The target was a low molecular weight protein-tyrosine-phosphatase from Erysipelothrix rhusiopathiae. Its site was a patch of loops and helices carrying aromatic side chains, prolines and charges of both signs.

Target sequence: MKHILFVCLGNICRSPMAEGIFKNLYGDQYVVGSAATSSWEHGNPVHPGTASILEEMGVSTDGLSSTQIKINDFYEYDYIIGMDKRNVENILKIAPKGTEHKVYLFLDLVDDLKGQEVPDPYYTGDFEETKNLILQGSHAWNQFLTKKE

The starting binder was an antibody Fv: VH: DVQLQESGPSLVKPSQTLSLTCSVTGDSIDDDSVSWIRKFPGNRLEYMGYVYYNGSSGYNPSLKSRISITRDTSKNQYYLDLNSVTTEDTATYYCANSPLLYWGQGTLVTVSA VL: DIVLTQSPATLSVTPGNSVSLSCRASQSLRNGLHWYQQKSHESPRLLIKYVNMRQSGIPSRFSGSGSGTDFTLSINSVETEDFGMYFCQQDAKPPATFGGGTKLEIK

A model of the two together, with the target as the first chain:
């Protein structure tokens, strides 16, 4: 069973949405979590916009709170997936030697979106756009992961 | 921790461009996003806008035609330009990090003939 | 834009007494409401995020409550260091907006 960690800056908008969506679609096949690159939102609940998206999908936000990525996560998770290029850069700065191969950019597996980033809806205000990109990326990730098994 | 400090002129004439700099220092910062906020006489606060690490920016619609927020990655500095100022733009101007957790000290800018 | 209405505009209190400050939103924020303190000649200081999440280093006499459109900051046993301006702020929908503030002053 593969362990998947989604990572964004604050762990209140993008990465908890990805965690919730991925668990909802495929959670019986994977161990799924999310984390932040910063400690700025530590312990805080998901942003109201992300909560609204997840609840519309029937996904509970109970128990979702911001947690900063830790060194042990590189050993606990098989894939550590940044929502944007800054996330990936910051994950790699702390990655233990020999674990860098676990780090990915979320949209890289979507053919027409390779190299693109999931926009931060905290600033854009567009949680639907972020949801739609996360749905596309989640589908691509599940296809990739099932082919490897 | 992150430390922010505003600098620039304290007096600007009407119709000119107000230009301010935010210098950011401290431990490793994971997000280069900086916001500008101003406090008018009478204690009203207004969120002005932000610039994101990749250079993209977003502005309060009330200011959109007059405002520009930019950054210089090599200097860890962030800039506010507000065009065509009037006396109504007299305020204390602050820069702050992404979640508005760390704020600069603020700089008072007076717009007067 | 989401309008935040704070009341009262000024609140006079004798140190040791408890107070409550109100913030009302023009739209539901769910829990996207935060509280700041600003003393004279200082920058704003974040007290409470997401209605009731007290920030590190903030005394336990500060607490927040509410949801949706109605929110309260409570200060149990006000101390002399607590006098100043208090602002609510929302970031549930851009642009972020602030309330007009409540001035807490000595009676």
């Amino acid at each position: 069973m593969k362990h998947i960690l989604f990572v964004c800056l604050g762990n209140i908008c993008r990465s908890p949405m990805a965690e919730g969506i991925f668990k909802n679609l495929y959670g019986d096949q994977y161990v799924v979590g999310s984390a932040a690159t910063s400690s700025w939102e530590h312990g805080n609940p998901v942003h109201p916009g992300t909560a609204s998206i997840l609840e519309e999908m029937g996904v509970s936000t109970d128990g979702l709170s911001s947690t900063q990525i830790k060194i042990n996560d590189f050993y606990e998770y098989d894939y550590i997936i940044g929502m944007d290029k800054r996330n990936v850069e910051n994950i790699l700065k702390i990655a233990p030697k020999g674990t860098e191969h676990k780090v990915y950019l979320f949209l890289d597996l979507v053919d027409d979106l390779k190299g693109q980033e999931v926009p931060d809806p905290y600033y854009t205000g567009d949680f639907e756009e972020t949801k739609n990109l996360i749905l596309q990326g989640s589908h691509a990730w599940n296809q990739f992961l099932t082919k490897k098994e | 921790d992150v430390q922010l400090q505003e600098s620039g002129p304290s007096l600007v004439k009407p119709s000119q461009t107000l230009s301010l700099t935010c210098s950011v220092t401290g431990d490793s910062i994971d997000d280069d996003s900086v916001s500008w906020i101003r406090k008018f006489p009478g204690n009203r606060l207004e969120y002005m806008g932000y610039v994101y690490y990749n250079g993209s920016s977003g502005y309060n619609p009330s200011l959109k035609s007059r405002i520009s927020i930019t950054r210089d990655t090599s200097k860890n500095q962030y800039y506010l330009d507000l065009n065509s100022v009037t006396t109504e733009d007299t305020a204390t101007y602050y820069c702050a990090n992404s979640p508005l957790l760390y704020w600069g000290q603020g700089t008072l800018v007076t717009v007067s003939a | 834009d989401i309008v935040l209405t704070q009341s009262p505009a000024t609140l006079s209190v004798t140190p040791g007494n408890s107070v409550s400050l109100s913030c009302r939103a023009s739209q539901s924020l769910r829990n996207g409401l935060h509280w700041y303190q600003q003393k004279s000649h200082e920058s704003p200081r974040l007290l409470i995020k997401y209605v009731n999440m007290r920030q590190s280093g903030i005394p336990s006499r500060f607490s927040g409550s509410g949801s949706g459109t109605d929110f309260t900051l409570s200060i149990n046993s006000v101390e002399t260091e607590d006098f100043g301006m208090y602002f609510c702020q929302q970031d549930a929908k851009p642009p972020a907006t602030f309330g007009g503030g409540t001035k807490l002053e000595i009676k």

Residues are numbered sequentially along each chain, not by an antibody scheme. The heavy chain initially faced target Trp40, Tyr123 and the area around Arg86, while the light chain reached target Pro45, Pro48, Glu55 and Tyr122. All structures and outcomes described here were computed, and none was measured in an experiment. Each variant was compared with the baseline, meaning the best design up to that point.

The first variant combined heavy-chain V34W/L101Q. Val34 in CDR-H1 had no consistent contact with the target, and Leu101 in CDR-H3 lay against target Trp40. The pair was predicted to improve binding and became the baseline. The new tryptophan packed against target Trp40, and the glutamine hydrogen-bonded to that residue's backbone. Among other shifts, heavy-chain Asp30 took over from Asp32 in a salt bridge with target Arg86, and heavy-chain Asp31 left target Trp40 and paired with target Lys93. A fuller grip on Trp40 may have helped, but neither replacement could be credited alone.

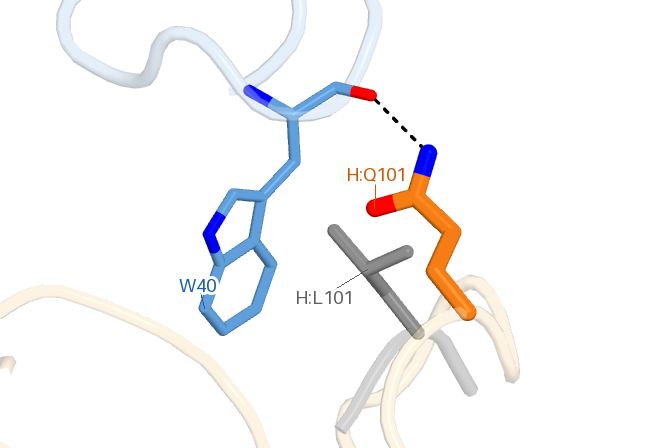
Heavy-chain L101Q is shown beside target Trp40, with the old side chain in gray, the new one in orange and the target in blue. Dashes in these pictures mark polar contacts in a single prediction; the text goes by what most predictions agree on, which may be fewer bonds.

Heavy-chain D32P/Y53P altered CDR-H1 and CDR-H2. In the baseline, Asp32 hydrogen-bonded to target Ser38 and touched Trp40. Heavy-chain Tyr53 rested on target Leu9, Asp84 and Arg86, with hydrogen bonds to Arg14, Asp84 and Asn87. This variant ranked far lower and was set aside. It could not be placed reliably on the target, so its contacts were unknown. Losing the tyrosine's network, or constraining two loops with proline, could have been responsible.

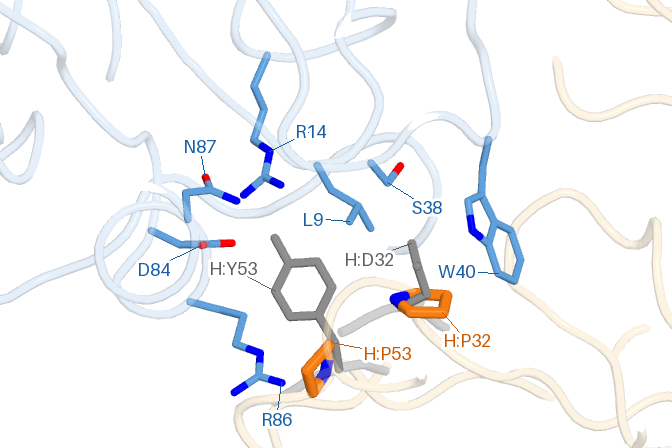
Heavy-chain D32P/Y53P is shown with target Leu9, Arg14, Ser38, Trp40, Asp84, Arg86 and Asn87.

Light-chain D91V replaced a CDR-L3 aspartate that both packed against and hydrogen-bonded to target Tyr122, while its backbone bonded to target His47. Computed binding went down, and the aspartate stayed. Valine kept only the backbone bond, and heavy-chain hydrogen bonds to target Ser38 and Trp40 disappeared, although light-chain Lys49 gained one to the Trp40 backbone. Target Tyr122 probably favored a polar partner here.

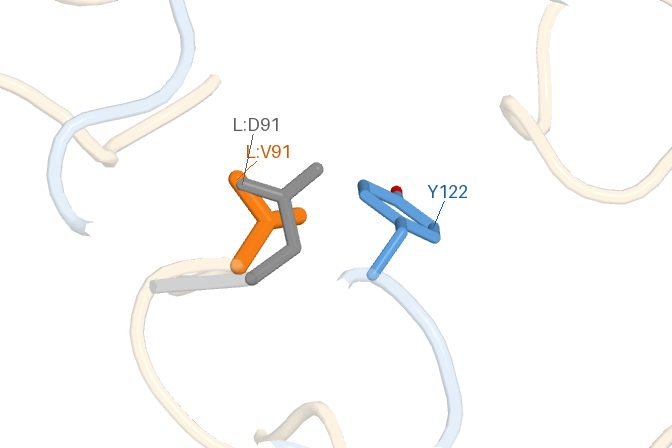
Light-chain D91V appears next to target Tyr122.

Heavy-chain D32N exchanged the aspartate contacting target Ser38 and Trp40 for its neutral amide. The replacement was predicted to be advantageous and was carried forward. Asparagine made the same contacts, so these did not explain the gain. One possibility was that a neutral group cost less to withdraw from water beside the target's indole ring.

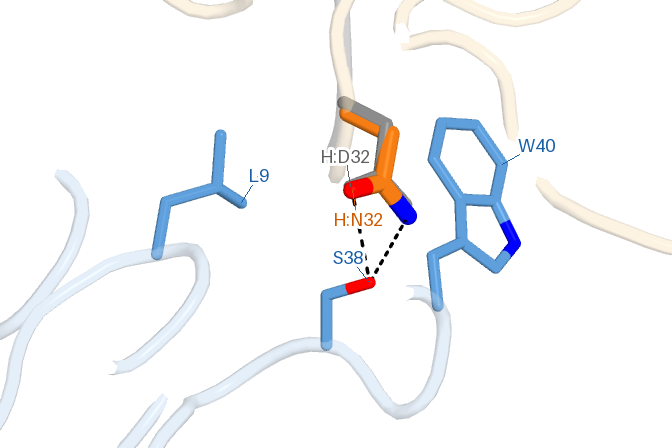
Heavy-chain D32N is drawn with target Leu9, Ser38 and Trp40.

In CDR-H3, heavy-chain S98G removed a serine that hydrogen-bonded to target Tyr123. The variant ranked higher and became the baseline. Glycine only grazed target Trp40, Tyr122 and Tyr123, and heavy-chain Asn32 lost its bond to target Ser38. The contacts alone offered no reason for the improvement, though extra room or backbone freedom may have let the loop settle among the aromatic rings.

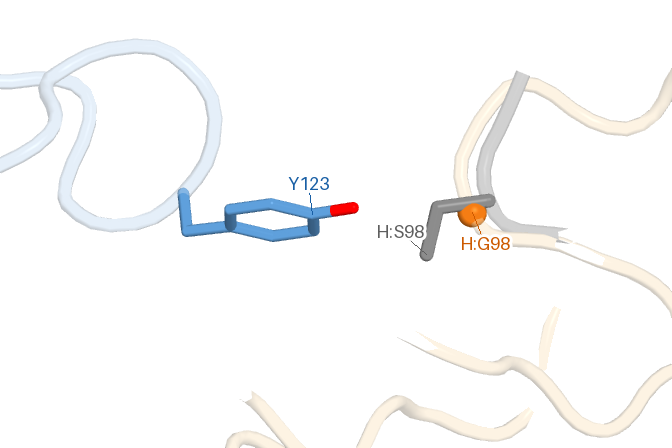
Heavy-chain S98G is shown beside target Tyr123.

Light-chain A96W enlarged a CDR-L3 residue that had no stable target contact. It was predicted to be tolerated, with essentially no change, and was not adopted. Tryptophan reached target Tyr122 and Tyr123, but the cost of fitting its bulk may have offset the added packing.

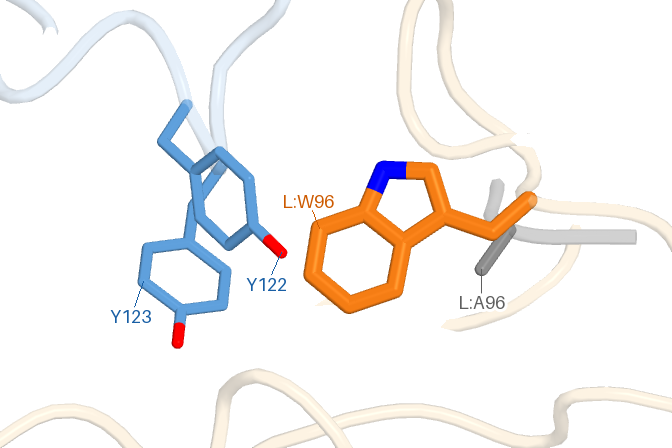
Light-chain A96W appears with target Tyr122 and Tyr123.

Light-chain Y50L changed the CDR-L2 tyrosine lying against target Asn44 and Pro45. The result was a much poorer predicted binder, and the baseline stood. Leucine still touched both residues, so no missing contact accounted for the drop. A flat aromatic ring often stacks well on proline, and a branched aliphatic side chain may have been a weak substitute.

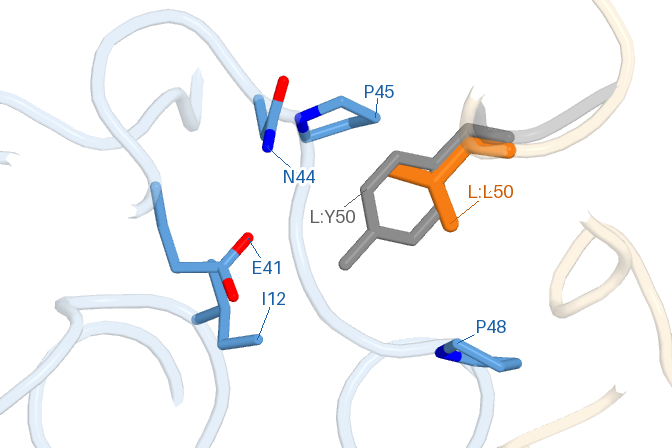
Light-chain Y50L is shown among target Ile12, Glu41, Asn44, Pro45 and Pro48.

Light-chain R30Y/A92L involved two loops. Arg30 in CDR-L1 ran along target Pro48, Ala51 and Ser52 and formed a salt bridge with Glu55, while Ala92 in CDR-L3 only brushed target His47 and Pro48. The pair was predicted to impair binding and was dropped. Both new side chains packed against target Pro48, but the arginine's other contacts were gone. Losing the salt bridge was a plausible cause, though the replacements were not tested separately.

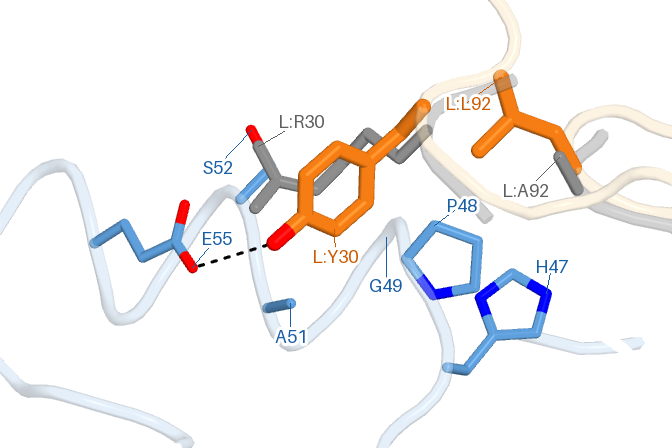
Light-chain R30Y/A92L is drawn with target His47, Pro48, Gly49, Ala51, Ser52 and Glu55.

Light-chain M53D put an acid in place of the CDR-L2 methionine resting on target Pro45. Computed binding went down sharply, so methionine was retained. Aspartate lost the proline contact and scarcely reached target Asn44. A short, charged side chain was probably ill suited to covering this nonpolar ring.

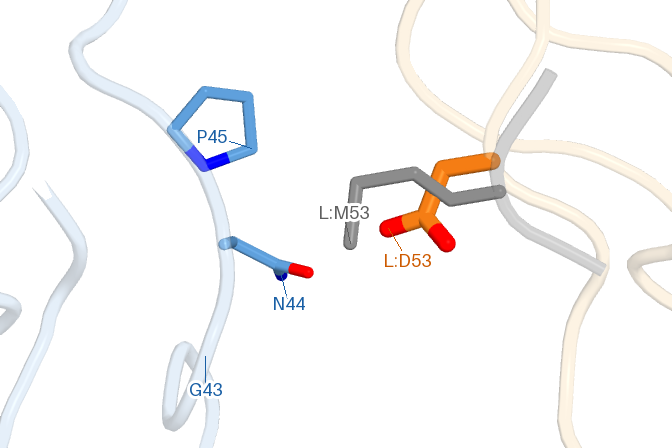
Light-chain M53D appears beside target Gly43, Asn44 and Pro45.

Light-chain G32D added a side chain where CDR-L1 had made only glancing contact with target Pro48. It was predicted to be severely damaging and was not kept. Aspartate packed against the proline, while light-chain Arg30 lost contact with target Ser52. The carboxylate may have been partly buried without a partner, or may have crowded the loop.

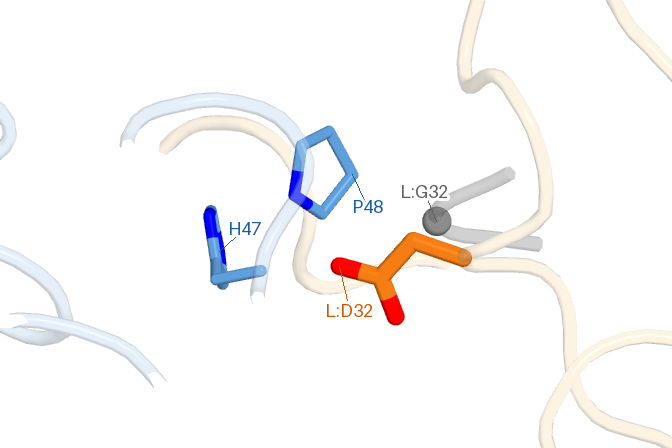
Light-chain G32D is shown with target His47 and Pro48.

Heavy-chain N97S shortened a CDR-H3 residue that touched target Trp40. The variant ranked about level with the baseline, which remained in place. Serine kept the contact and heavy-chain Tyr102 joined it on Trp40, but heavy-chain Gln101 lost its hydrogen bond to the target backbone. These changes may have cancelled out.

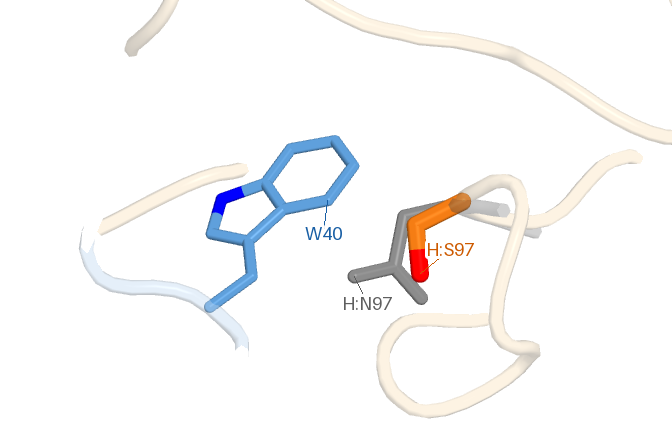
Heavy-chain N97S is drawn next to target Trp40.

Heavy-chain Y50I replaced the CDR-H2 tyrosine that leaned on target Tyr123. This made a far poorer predicted binder and was discarded. Isoleucine still met Tyr123, but heavy-chain Ser33 no longer packed there, while heavy-chain Asn32 regained its bond to target Ser38. The original ring probably helped shape the surface that received Tyr123.

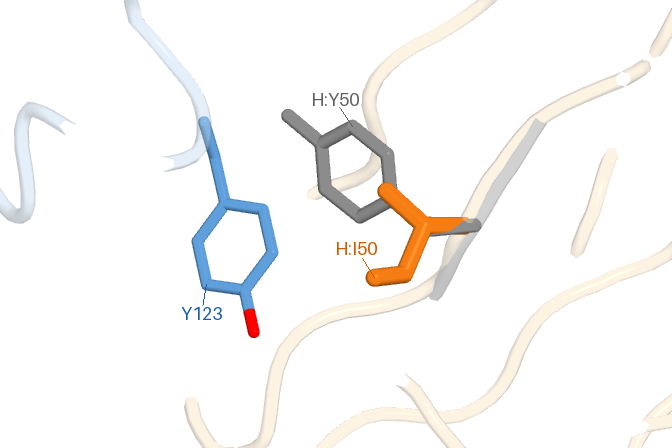
Heavy-chain Y50I appears beside target Tyr123.

Light-chain R30Y/G32R changed both the arginine that spanned target Pro48, Ala51, Ser52 and Glu55 and the glycine that skimmed Pro48. The variant ranked much lower and went no further. Tyrosine kept only the Pro48 contact, the new arginine lay against target His47 and Pro48, and light-chain Tyr50 gained a hydrogen bond to target Asn44. The lost salt bridge and added bulk at light-chain position 32 could both have contributed, in line with the earlier variants at these positions.

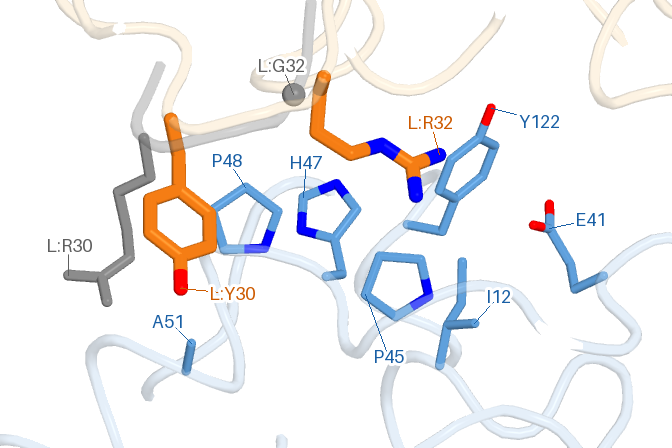
Light-chain R30Y/G32R is shown with nearby target residues, including Pro45, His47, Pro48 and Ala51.

Heavy-chain D31R was paired with light-chain N31M. The aspartate had formed a salt bridge with target Lys93, and the asparagine had lightly touched target Pro45, Val46 and Pro48. Together they were predicted to impair binding greatly, and neither was kept. Arginine placed a positive charge near Lys93, while methionine made only slight contact with Pro48. Turning attraction into repulsion was the likelier cause, although it was not isolated.

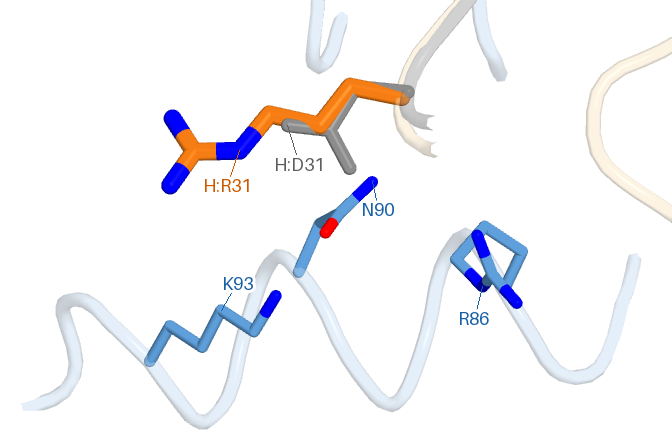
Heavy-chain D31R is drawn with target Arg86, Asn90 and Lys93.

Light-chain Y50F removed the hydroxyl from the tyrosine on target Asn44 and Pro45. Computed binding held about steady, and the baseline kept tyrosine. Phenylalanine preserved both contacts. Set beside the leucine result, this suggested that the aromatic ring mattered and the hydroxyl was dispensable.

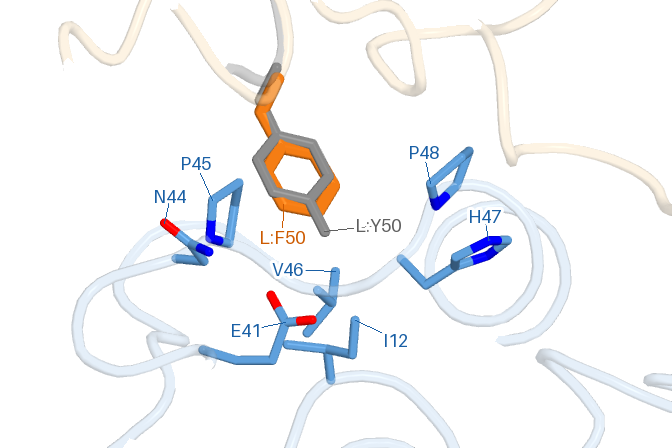
Light-chain Y50F appears among target residues including Glu41, Asn44, Pro45 and Pro48.

Heavy-chain Q101M replaced the glutamine that packed against target Trp40 and bonded to its backbone. The replacement was predicted to be tolerated, without a gain, and was not carried forward. Methionine retained the packing but not the hydrogen bond, which suggested that the bond was optional or that nonpolar contact compensated for it.

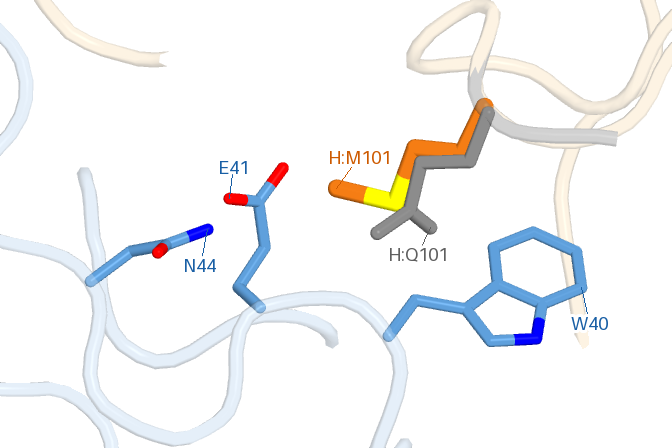
Heavy-chain Q101M is shown with target Trp40, Glu41 and Asn44.

Heavy-chain Y50D substituted an acid for the tyrosine against target Tyr123. Computed binding went down steeply, leaving the baseline unchanged. Aspartate hardly reached the target ring. Since nonpolar isoleucine had also fared badly, the position appeared to need the size or aromatic face of tyrosine.

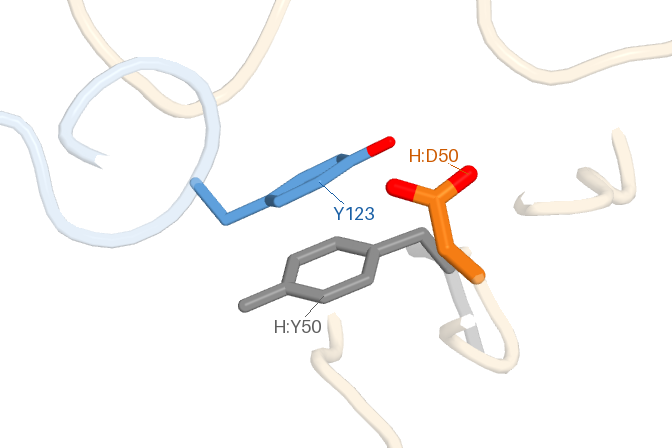
Heavy-chain Y50D is drawn beside target Tyr123.

The best design overall carried heavy-chain D32N/V34W/S98G/L101Q with the original light chain. It was a far better predicted binder than the starting Fv, and its interface was modelled with confidence.

Final sequence: VH: DVQLQESGPSLVKPSQTLSLTCSVTGDSIDDNSWSWIRKFPGNRLEYMGYVYYNGSSGYNPSLKSRISITRDTSKNQYYLDLNSVTTEDTATYYCANGPLQYWGQGTLVTVSA VL: DIVLTQSPATLSVTPGNSVSLSCRASQSLRNGLHWYQQKSHESPRLLIKYVNMRQSGIPSRFSGSGSGTDFTLSINSVETEDFGMYFCQQDAKPPATFGGGTKLEIK

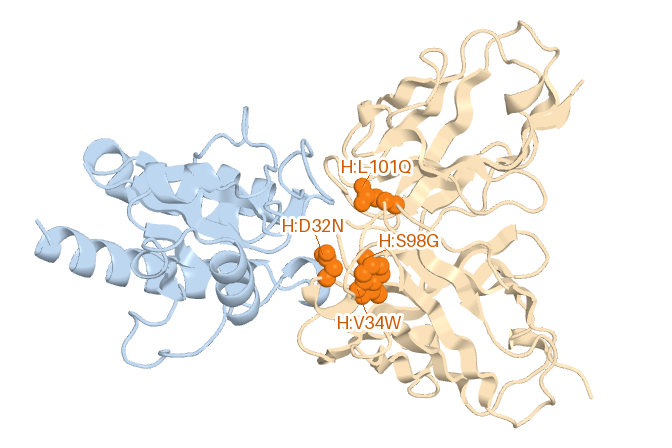
The whole final complex is shown with the target in pale blue, the binder in pale orange and the side chains that differ from the start as orange spheres.

Taken together, the predictions favored a heavy chain fitted around the target's aromatic residues. Target Trp40 was met by heavy-chain Asn32, Trp34, Asn97, Pro99 and Gln101, with a neutral amide preferred to an acid at 32, glycine preferred to serine at nearby 98, and some latitude at 97 and 101. Target Tyr123 was best served by heavy-chain Tyr50, alongside Ser33 and Tyr52. The favored design also kept heavy-chain Tyr53 bonded to target Arg14 and Asp84, and acids at heavy-chain 30 and 31 facing target Arg86 and Lys93.

On the light chain, the predictions favored an aromatic ring at 50 and methionine at 53 over target Pro45, arginine at 30 reaching target Glu55, glycine at 32, and aspartate at 91 for target Tyr122. They weighed against acids at light-chain 32 or 53, a nonaromatic residue at position 50 of either chain and, on the evidence of paired replacements only, prolines at heavy-chain 32 and 53 or a positive charge facing target Lys93.